A nanobody against a Nocardioides cyclic nucleotide-binding domain

The nanobody covers a patch of β-strands and loops, bordered by a helix, on a cyclic nucleotide-binding domain-containing protein from Nocardioides. Every structure and binding outcome described here comes from prediction, with no measurement behind it.

Target sequence: MSRTRIDTLRRLAPFSGCSDKELRRLDSLLDQAEVPAGKQLTAVGQHGTQAFVIVEGAAEARIGERHLASFGPGDVIGEMALLDRRASRVATVVTTAPTTVLVMDPRSFESVMAQFPSVARHIATVLAQRLRLADTAPASELAG

Starting nanobody: EVQLVESGGGLVQAGGSLRLSCVASGITISGSTLAWYRQPPGNERDWVATIGGSSTAYADSVKGRFTVSRDNAKNTLYLQMNSLEPEDTATYYCWDNLARIWGQGTLVTVSS

Backbone model:
């Protein structure tokens, strides 16, 4: 496996707590895709239920015309639908620049969450912070 | 209360430079993905640049001319804008992805 690939993973926030041994195992669970600007990320996957980690580039999520989120390197996209399989996915995620993503189908996502505690902890921490911040503002004033 | 406040806009001649600032309060920006957007008069808000961790991304229209950066000690996001063109005229907004809030915007007018 390439040393450059491991260095790339190490620099991304979800994986920054992983050991070198963990990163080598993690690499075997992740696919990579190159996506042009203006493309819907849900269309990159085979059946639309996937999670992504941005390596380089940018994307945004919208519900209709309402801006929901802006994603950059290290951000995880689509994890909520995989964590809560009852949640419906209503947001459209579109790249705003040429973007490199790591891709996880449901099986790979489950393996990552089960086998890499630092990754799971990172995802949980981000979600907890977002919940705390949402509790301090009216929902009508939040873009997401 | 979490707030983002942009400043540094103004009137500038084509070819000139400006540096925009976005000061955050009520939230620490060091752990967030941050972005600049702009809204030209009579148009929708367009993405300009994003900074996440140590990595950046830019819209094609601004690559090589604009640089996004942050100063964690000052809790401030910056946009250095060089070689400005009249097409860069817009109200510029910052966005914090963790808090999912916009700033109130700062107007940049580039005259020919």
């Amino acid at each position: 496996m390439s040393r450059t690939r491991i260095d790339t993973l190490r620099r991304l926030a979800p994986f920054s707590g992983c050991s070198d041994k963990e990163l080598r195992r993690l690499d075997s669970l992740l696919d990579q895709a190159e996506v042009p600007a203006g493309k819907q990320l849900t269309a990159v996957g085979q059946h639309g239920t996937q999670a992504f980690v941005i390596v380089e580039g940018a994307a945004e999520a919208r519900i209709g015309e309402r801006h929901l989120a802006s994603f950059g390197p290290g951000d995880v996209i689509g994890e909520m639908a995989l964590l809560d399989r009852r949640a419906s996915r209503v947001a459209t995620v579109v790249t705003t620049a040429p973007t490199t993503v790591l891709v996880m189908d449901p099986r790979s996502f489950e393996s990552v969450m089960a086998q890499f505690p630092s990754v799971a902890r990172h995802i949980a921490t981000v979600l907890a912070q977002r919940l705390r911040l949402a509790d301090t503002a009216p929902a009508s004033e939040l873009a997401g | 209360e979490v707030q983002l406040v942009e400043s540094g806009g103004g009137l500038v001649q084509a070819g000139g430079s400006l540096r925009l600032s976005c000061v955050a309060s009520g939230i620490t920006i060091s752990g967030s993905t941050l972005a600049w957007y702009r809204q030209p008069p009579g148009n929708e808000r367009d993405w300009v640049a994003t900074i996440g961790g140590s990595s950046t991304a830019y819209a094609d229209s601004v690559k090589g001319r604009f640089t996004v950066s942050r100063d964690n000690a000052k809790n401030t996001l910056y946009l250095q804008m060089n070689s400005l063109e009249p097409e860069d005229t817009a109200t510029y907004y910052c966005w914090d992805n963790l808090a999912r809030i916009w700033g109130q915007g700062t107007l940049v007018t580039v005259s020919s």

Residues are numbered sequentially along each chain, rather than by an antibody scheme. At the start, the nanobody's framework residues Y37 and W102, with W95 and N97 of CDR3, lie along the target strand from H67 to S70. Its W47 covers target A58, T96 and A97, and its T33 hydrogen-bonds to target D75. CDR2 sits by target G57 and P73, while binder I27 and L98 reach the helix at target L133.

Every swap is in the nanobody. Each variant is built on and compared with the working design, the best one so far.

Variant 1. S55->L is predicted to weaken binding. In CDR2, the original serine rests against P73 in a target loop. With leucine there is no dependable model of the complex, so no new contacts can be read. Leucine might seem a good nonpolar partner for a proline ring, but it may need more room than this spot offers.

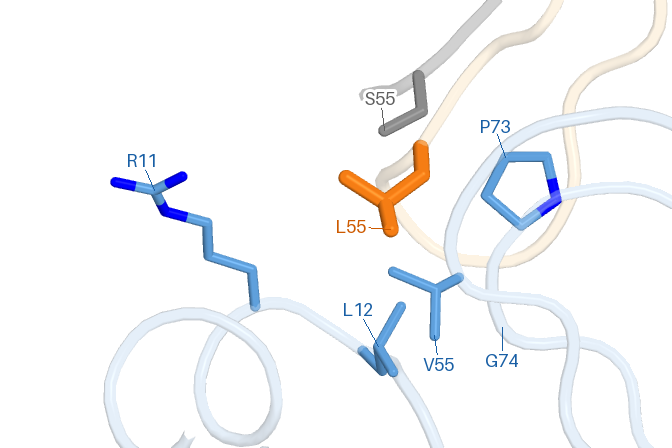
S55->L near target R11, L12, P73 and G74, with the old side chain gray, the new one orange and target residues blue. The close-ups each come from a single predicted structure, whose polar contacts are dashed; the text follows the consensus of the predictions, so the two can differ.

Variant 2. With S55->T, predicted binding is greatly reduced. Threonine keeps the hydroxyl of the serine beside target P73 and adds only a methyl group, yet the nanobody's placement becomes uncertain. Branching so near the backbone may crowd the site or disturb the CDR2 turn.

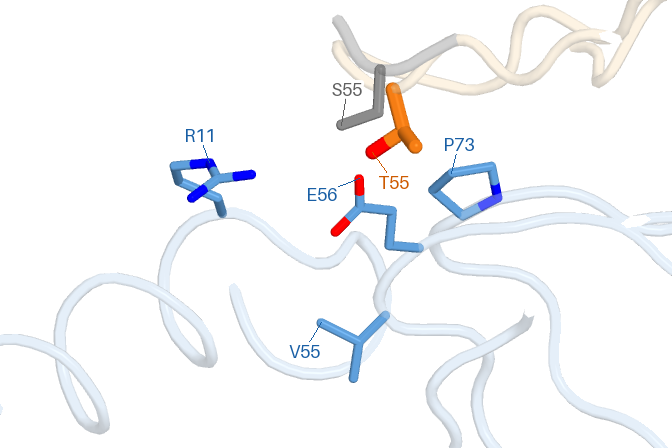
S55->T laid onto the earlier design's pose, near target R11, V55, E56 and P73.

Variant 3. G52->S is predicted to bind better. The CDR2 glycine only grazes target P73, whereas serine sits against target G72 and P73 and hydrogen-bonds to the P73 backbone. A small polar side chain suits a loop with exposed backbone groups, and this closer fit probably outweighs the loss of a hydrogen bond between binder W95 and target S70. S52 enters the working design.

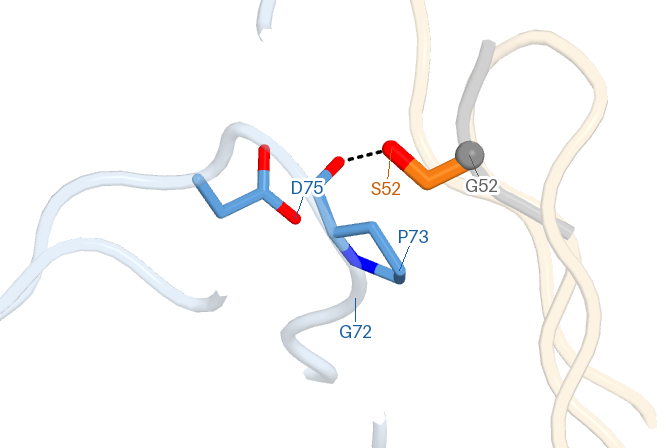
G52->S beside target G72, P73 and D75.

Variant 4. N97->P is predicted to be severely damaging. This CDR3 asparagine lies against target A69 and S70 and hydrogen-bonds to the S70 backbone. The proline variant has no reliable bound position. Proline lacks both a side-chain amide and a backbone NH, and it restricts the loop's shape, so it is probably a poor partner for the strand.

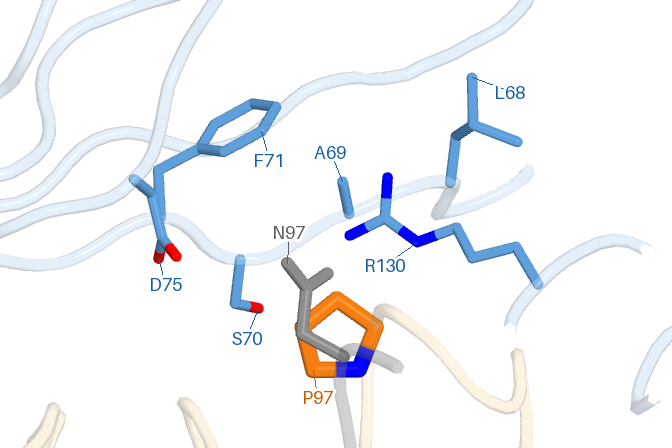
N97->P laid onto the earlier design's pose, by target A69, S70, F71 and D75.

Variant 5. For R100->Q, the predicted effect is positive. The CDR3 arginine touches target L68 but brings its positive charge close to target R130. Glutamine is neutral and hydrogen-bonds to the L68 backbone, so it plausibly both relieves repulsion and secures the loop. Elsewhere, binder S52 gains a hydrogen bond to target D75 and loses its packing against P73. Q100 is carried forward alongside S52.

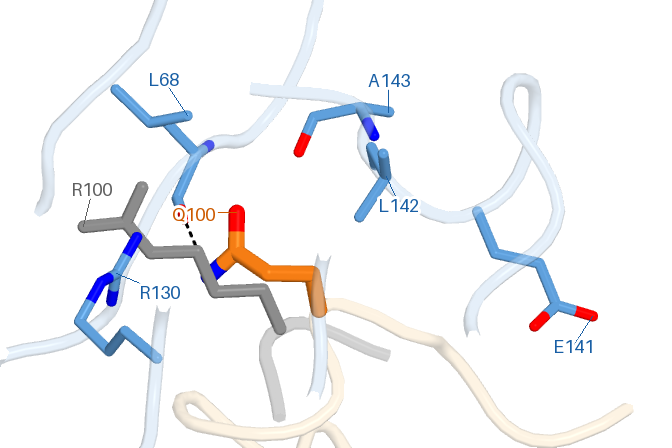
R100->Q near target L68 and R130.

Variant 6. S55->R is predicted to bind much worse. Arginine still touches target P73, as serine does, but binder S52 loses its hydrogen bond to target D75. The long side chain may nudge CDR2 out of its preferred position, although that small change in contacts hardly accounts for so large a drop.

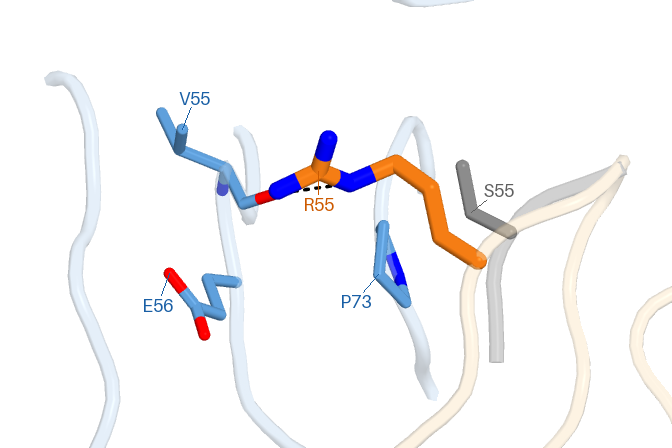
S55->R near target V55, E56 and P73.

Variant 7. Together, N97->L and A99->G are predicted to weaken binding sharply. Leucine is close to asparagine in size but has no polar side chain to offer the backbone of target S70. Glycine replaces an alanine that just brushes target L133, and may loosen CDR3. No trustworthy complex emerges, and the two swaps' effects cannot be separated.

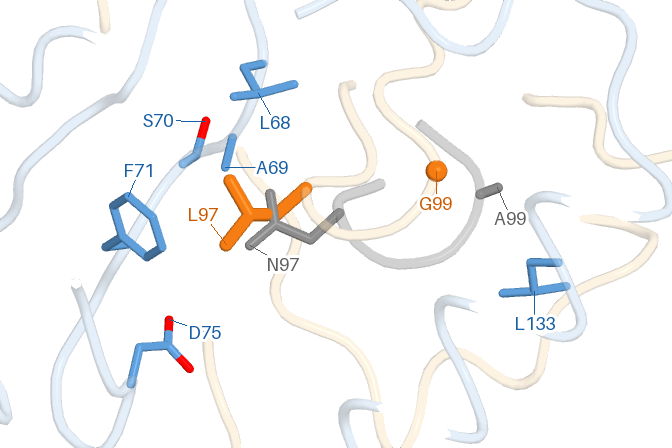
N97->L and A99->G laid onto the earlier design's pose, near target A69, S70 and L133.

Variant 8. Predicted binding is greatly reduced by W95->V. The CDR3 tryptophan spreads across target H67, L68 and A69, and with valine the model cannot place the nanobody with confidence. Valine is also hydrophobic, which suggests that the reach and broad face of the tryptophan ring are what matter here.

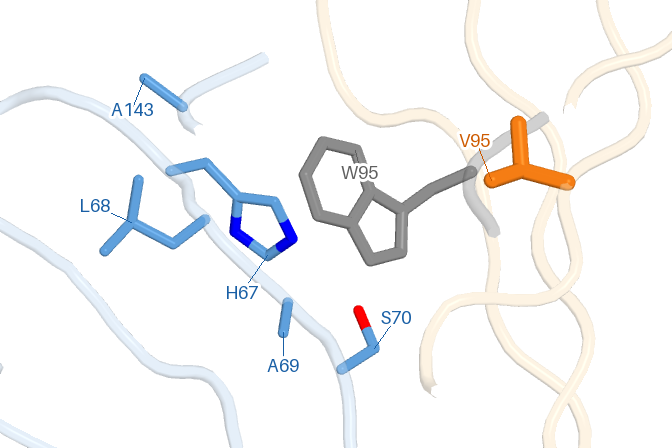
W95->V by the target strand at H67, L68, A69 and S70.

Variant 9. A57->F has a strongly negative predicted effect. The binder's alanine, in CDR2, nestles against the target's G57, and phenylalanine leaves the binding position in doubt. Because glycine has no side chain, the two backbones can approach closely, probably leaving too little space for an aromatic ring.

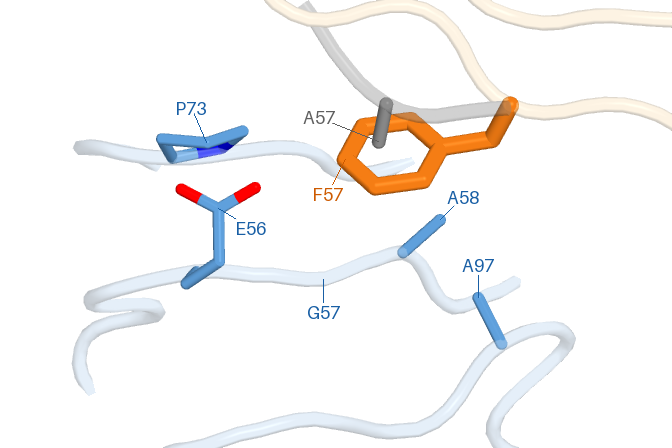
A57->F near target E56, G57, A58 and P73.

Variant 10. N97->Y is predicted to be highly damaging. The asparagine's fit against target A69 and S70 gives way to an unreliable model. Tyrosine can form hydrogen bonds, but its hydroxyl lies at the far end of a large ring. As with proline and leucine, the likely trouble is the loss of a compact polar residue at the strand.

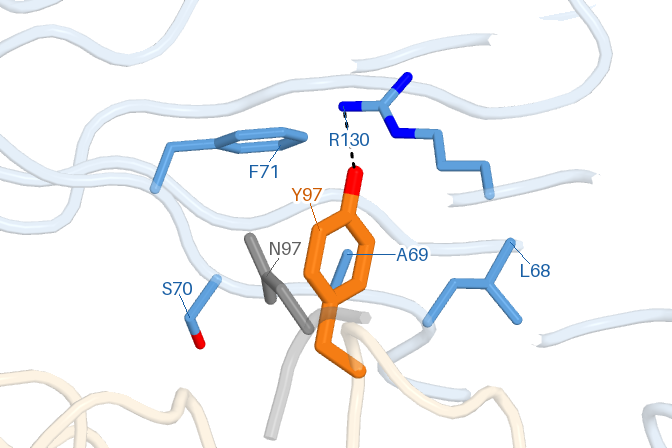
N97->Y near target L68, A69, S70 and F71.

Variant 11. With A99->M, the nanobody is predicted to bind far worse. Alanine makes only glancing contact with L133 on the target helix, while methionine settles against it. Pairing two hydrophobic side chains looks attractive, and the contacts do not explain the result. Added contact alone does not make a better design.

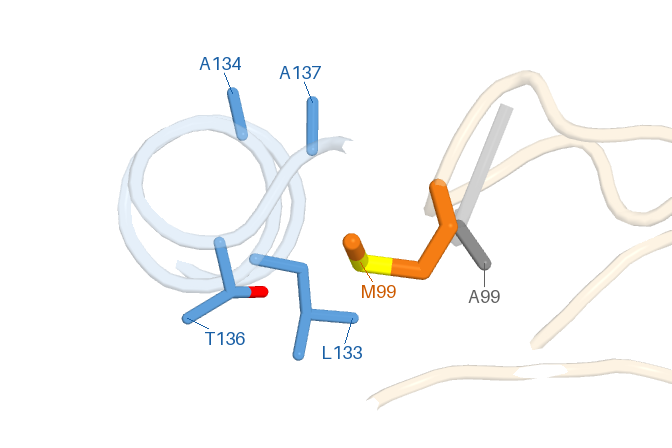
A99->M near target L133, A134, T136 and A137.

Variant 12. S55->P combined with N97->M greatly reduces predicted binding. Proline constrains CDR2 where serine meets target P73, and methionine removes the amide beside target S70. The resulting complex is too uncertain to interpret. Both positions have already proved sensitive, so either swap, or both, could be responsible.

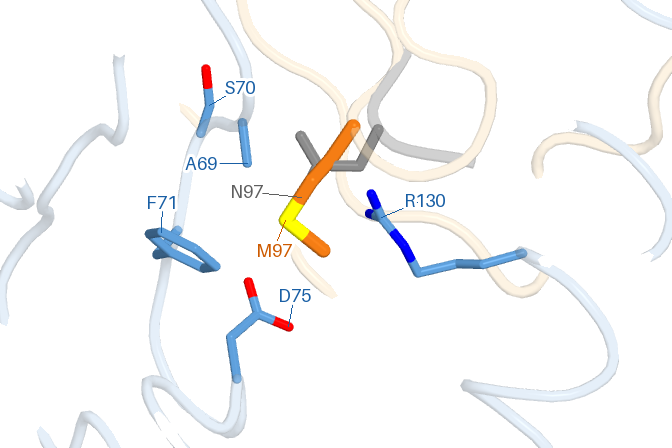
N97->M laid onto the earlier design's pose, near target A69, S70, F71 and D75.

Variant 13. S55->G combined with L98->S greatly improves predicted binding. Both swaps give up contact. Glycine only skims target P73, and in CDR3 the serine just reaches target Q129, where leucine lay against both Q129 and L133. The gain appears at binder S54, which now hydrogen-bonds to the backbone of target R11 and A13 and rests on L12. Meanwhile, binder S52 loses its hydrogen bond to target D75, and binder N97 its packing against target S70.

Glycine may let CDR2 bend toward this new patch, or the smaller residue at 98 may let the nanobody sit differently. Neither swap is tested alone, so the credit belongs to the pair. G55 and S98 both join the working design.

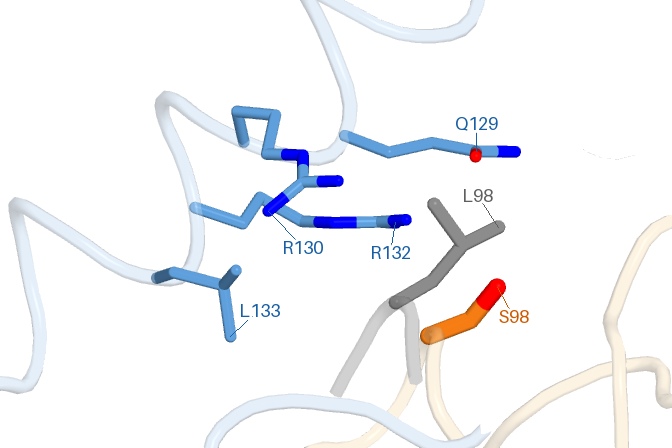
L98->S beside target Q129, R130, R132 and L133.

Variant 14. G55->L is predicted to weaken binding severely. Replacing the glycine's light touch on target P73 with leucine leaves no convincing bound arrangement. Leucine thus fares poorly here whether it replaces serine or glycine, consistent with a turn that has little room for bulk.

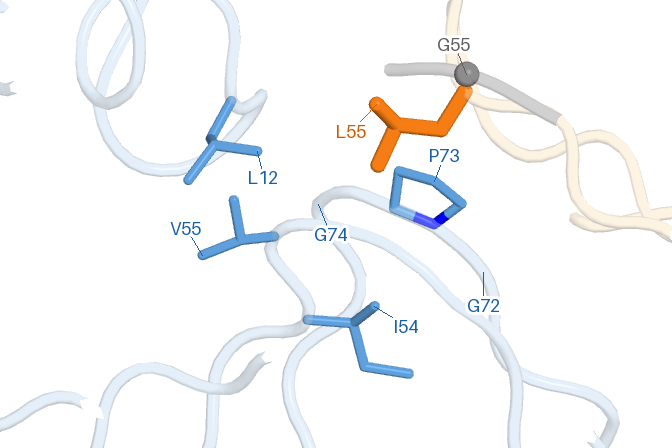
G55->L laid onto the earlier design's pose, near target L12, G72, P73 and G74.

Variant 15. The predicted effect of G55->F is strongly negative. Aromatic rings often stack well against proline, but swapping the glycine next to target P73 for phenylalanine makes the docking uncertain. Crowding or a distorted turn would fit this result, as it would those for leucine, threonine and arginine.

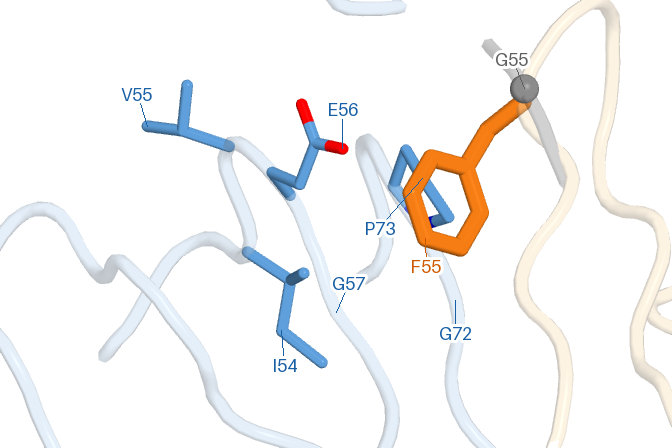
G55->F laid onto the earlier design's pose, near target V55, E56, G72 and P73.

Variant 16. S54->G is predicted to bind much worse. This CDR2 serine hydrogen-bonds to the backbone of target R11 and A13 and fits against target L12 and P73. Without its side chain, the nanobody has no well-defined position. That supports reading S54 as an anchor, and shows that glycine's effect depends on where in the loop it falls.

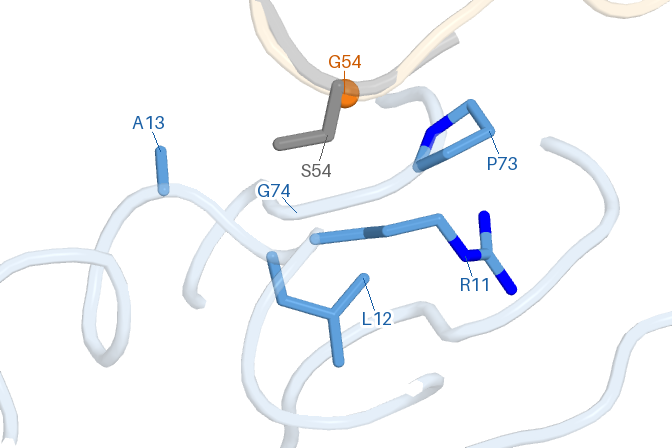
S54->G laid onto the earlier design's pose, by target R11, L12, A13 and P73.

Variant 17. With W95->S, predicted binding is greatly reduced. Tryptophan covers target H67 and L68, whereas serine keeps no lasting contact with the target. The nanobody shifts, binder N97 leaves target A69, and binder Q100 loses its hydrogen bond to the backbone of target L68. Taken with the valine result, this suggests that the large ring holds CDR3 in place along the strand.

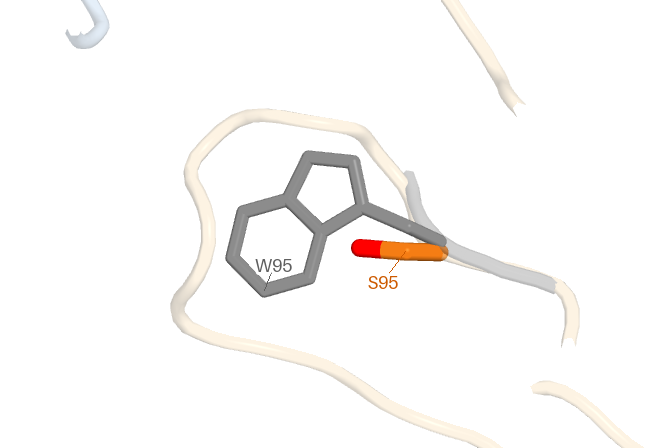
W95->S, with the old binder laid onto the new pose and no target residue close enough to be drawn.

The best design overall is variant 13, which carries G52->S, S55->G, L98->S and R100->Q. It is predicted to bind far better than the starting nanobody, and its modelled interface is confident.

Final nanobody: EVQLVESGGGLVQAGGSLRLSCVASGITISGSTLAWYRQPPGNERDWVATISGSGTAYADSVKGRFTVSRDNAKNTLYLQMNSLEPEDTATYYCWDNSAQIWGQGTLVTVSS

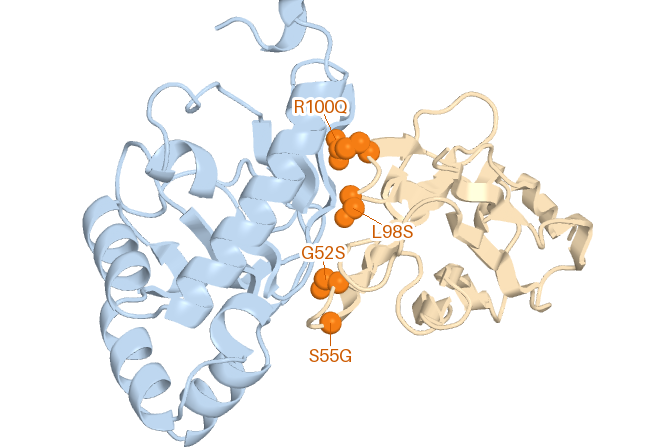
The whole final complex, with the target pale blue, the binder pale orange and side chains that differ from the start as orange spheres.

The predictions favor a binder that pairs aromatic cover with compact polar residues directed at the target's backbone. Along the target strand from H67 to S70, they favor tryptophan at binder position 95, asparagine at 97 and neutral glutamine at 100. In CDR2, they favor serine at 52 for the target's G72 and P73, and serine at 54 for its R11 to A13 stretch. Glycine at binder 55 and serine at 98 are favored as a pair, with alanine kept at 57 and 99.

The rest of the final interface is never varied, so its preferences are untested. Binder T33 hydrogen-bonds to target D75, and binder Y37 to target E60 and S70. Binder Y37 and W102 lie against target H67, and binder W47 covers target A58, T96 and A97.

The predictions argue against adding bulk at binder positions 55, 57 or 99, shrinking W95, replacing N97 with proline or a larger hydrophobic residue, removing the side chain of S54, and placing a positive charge near the target's R130.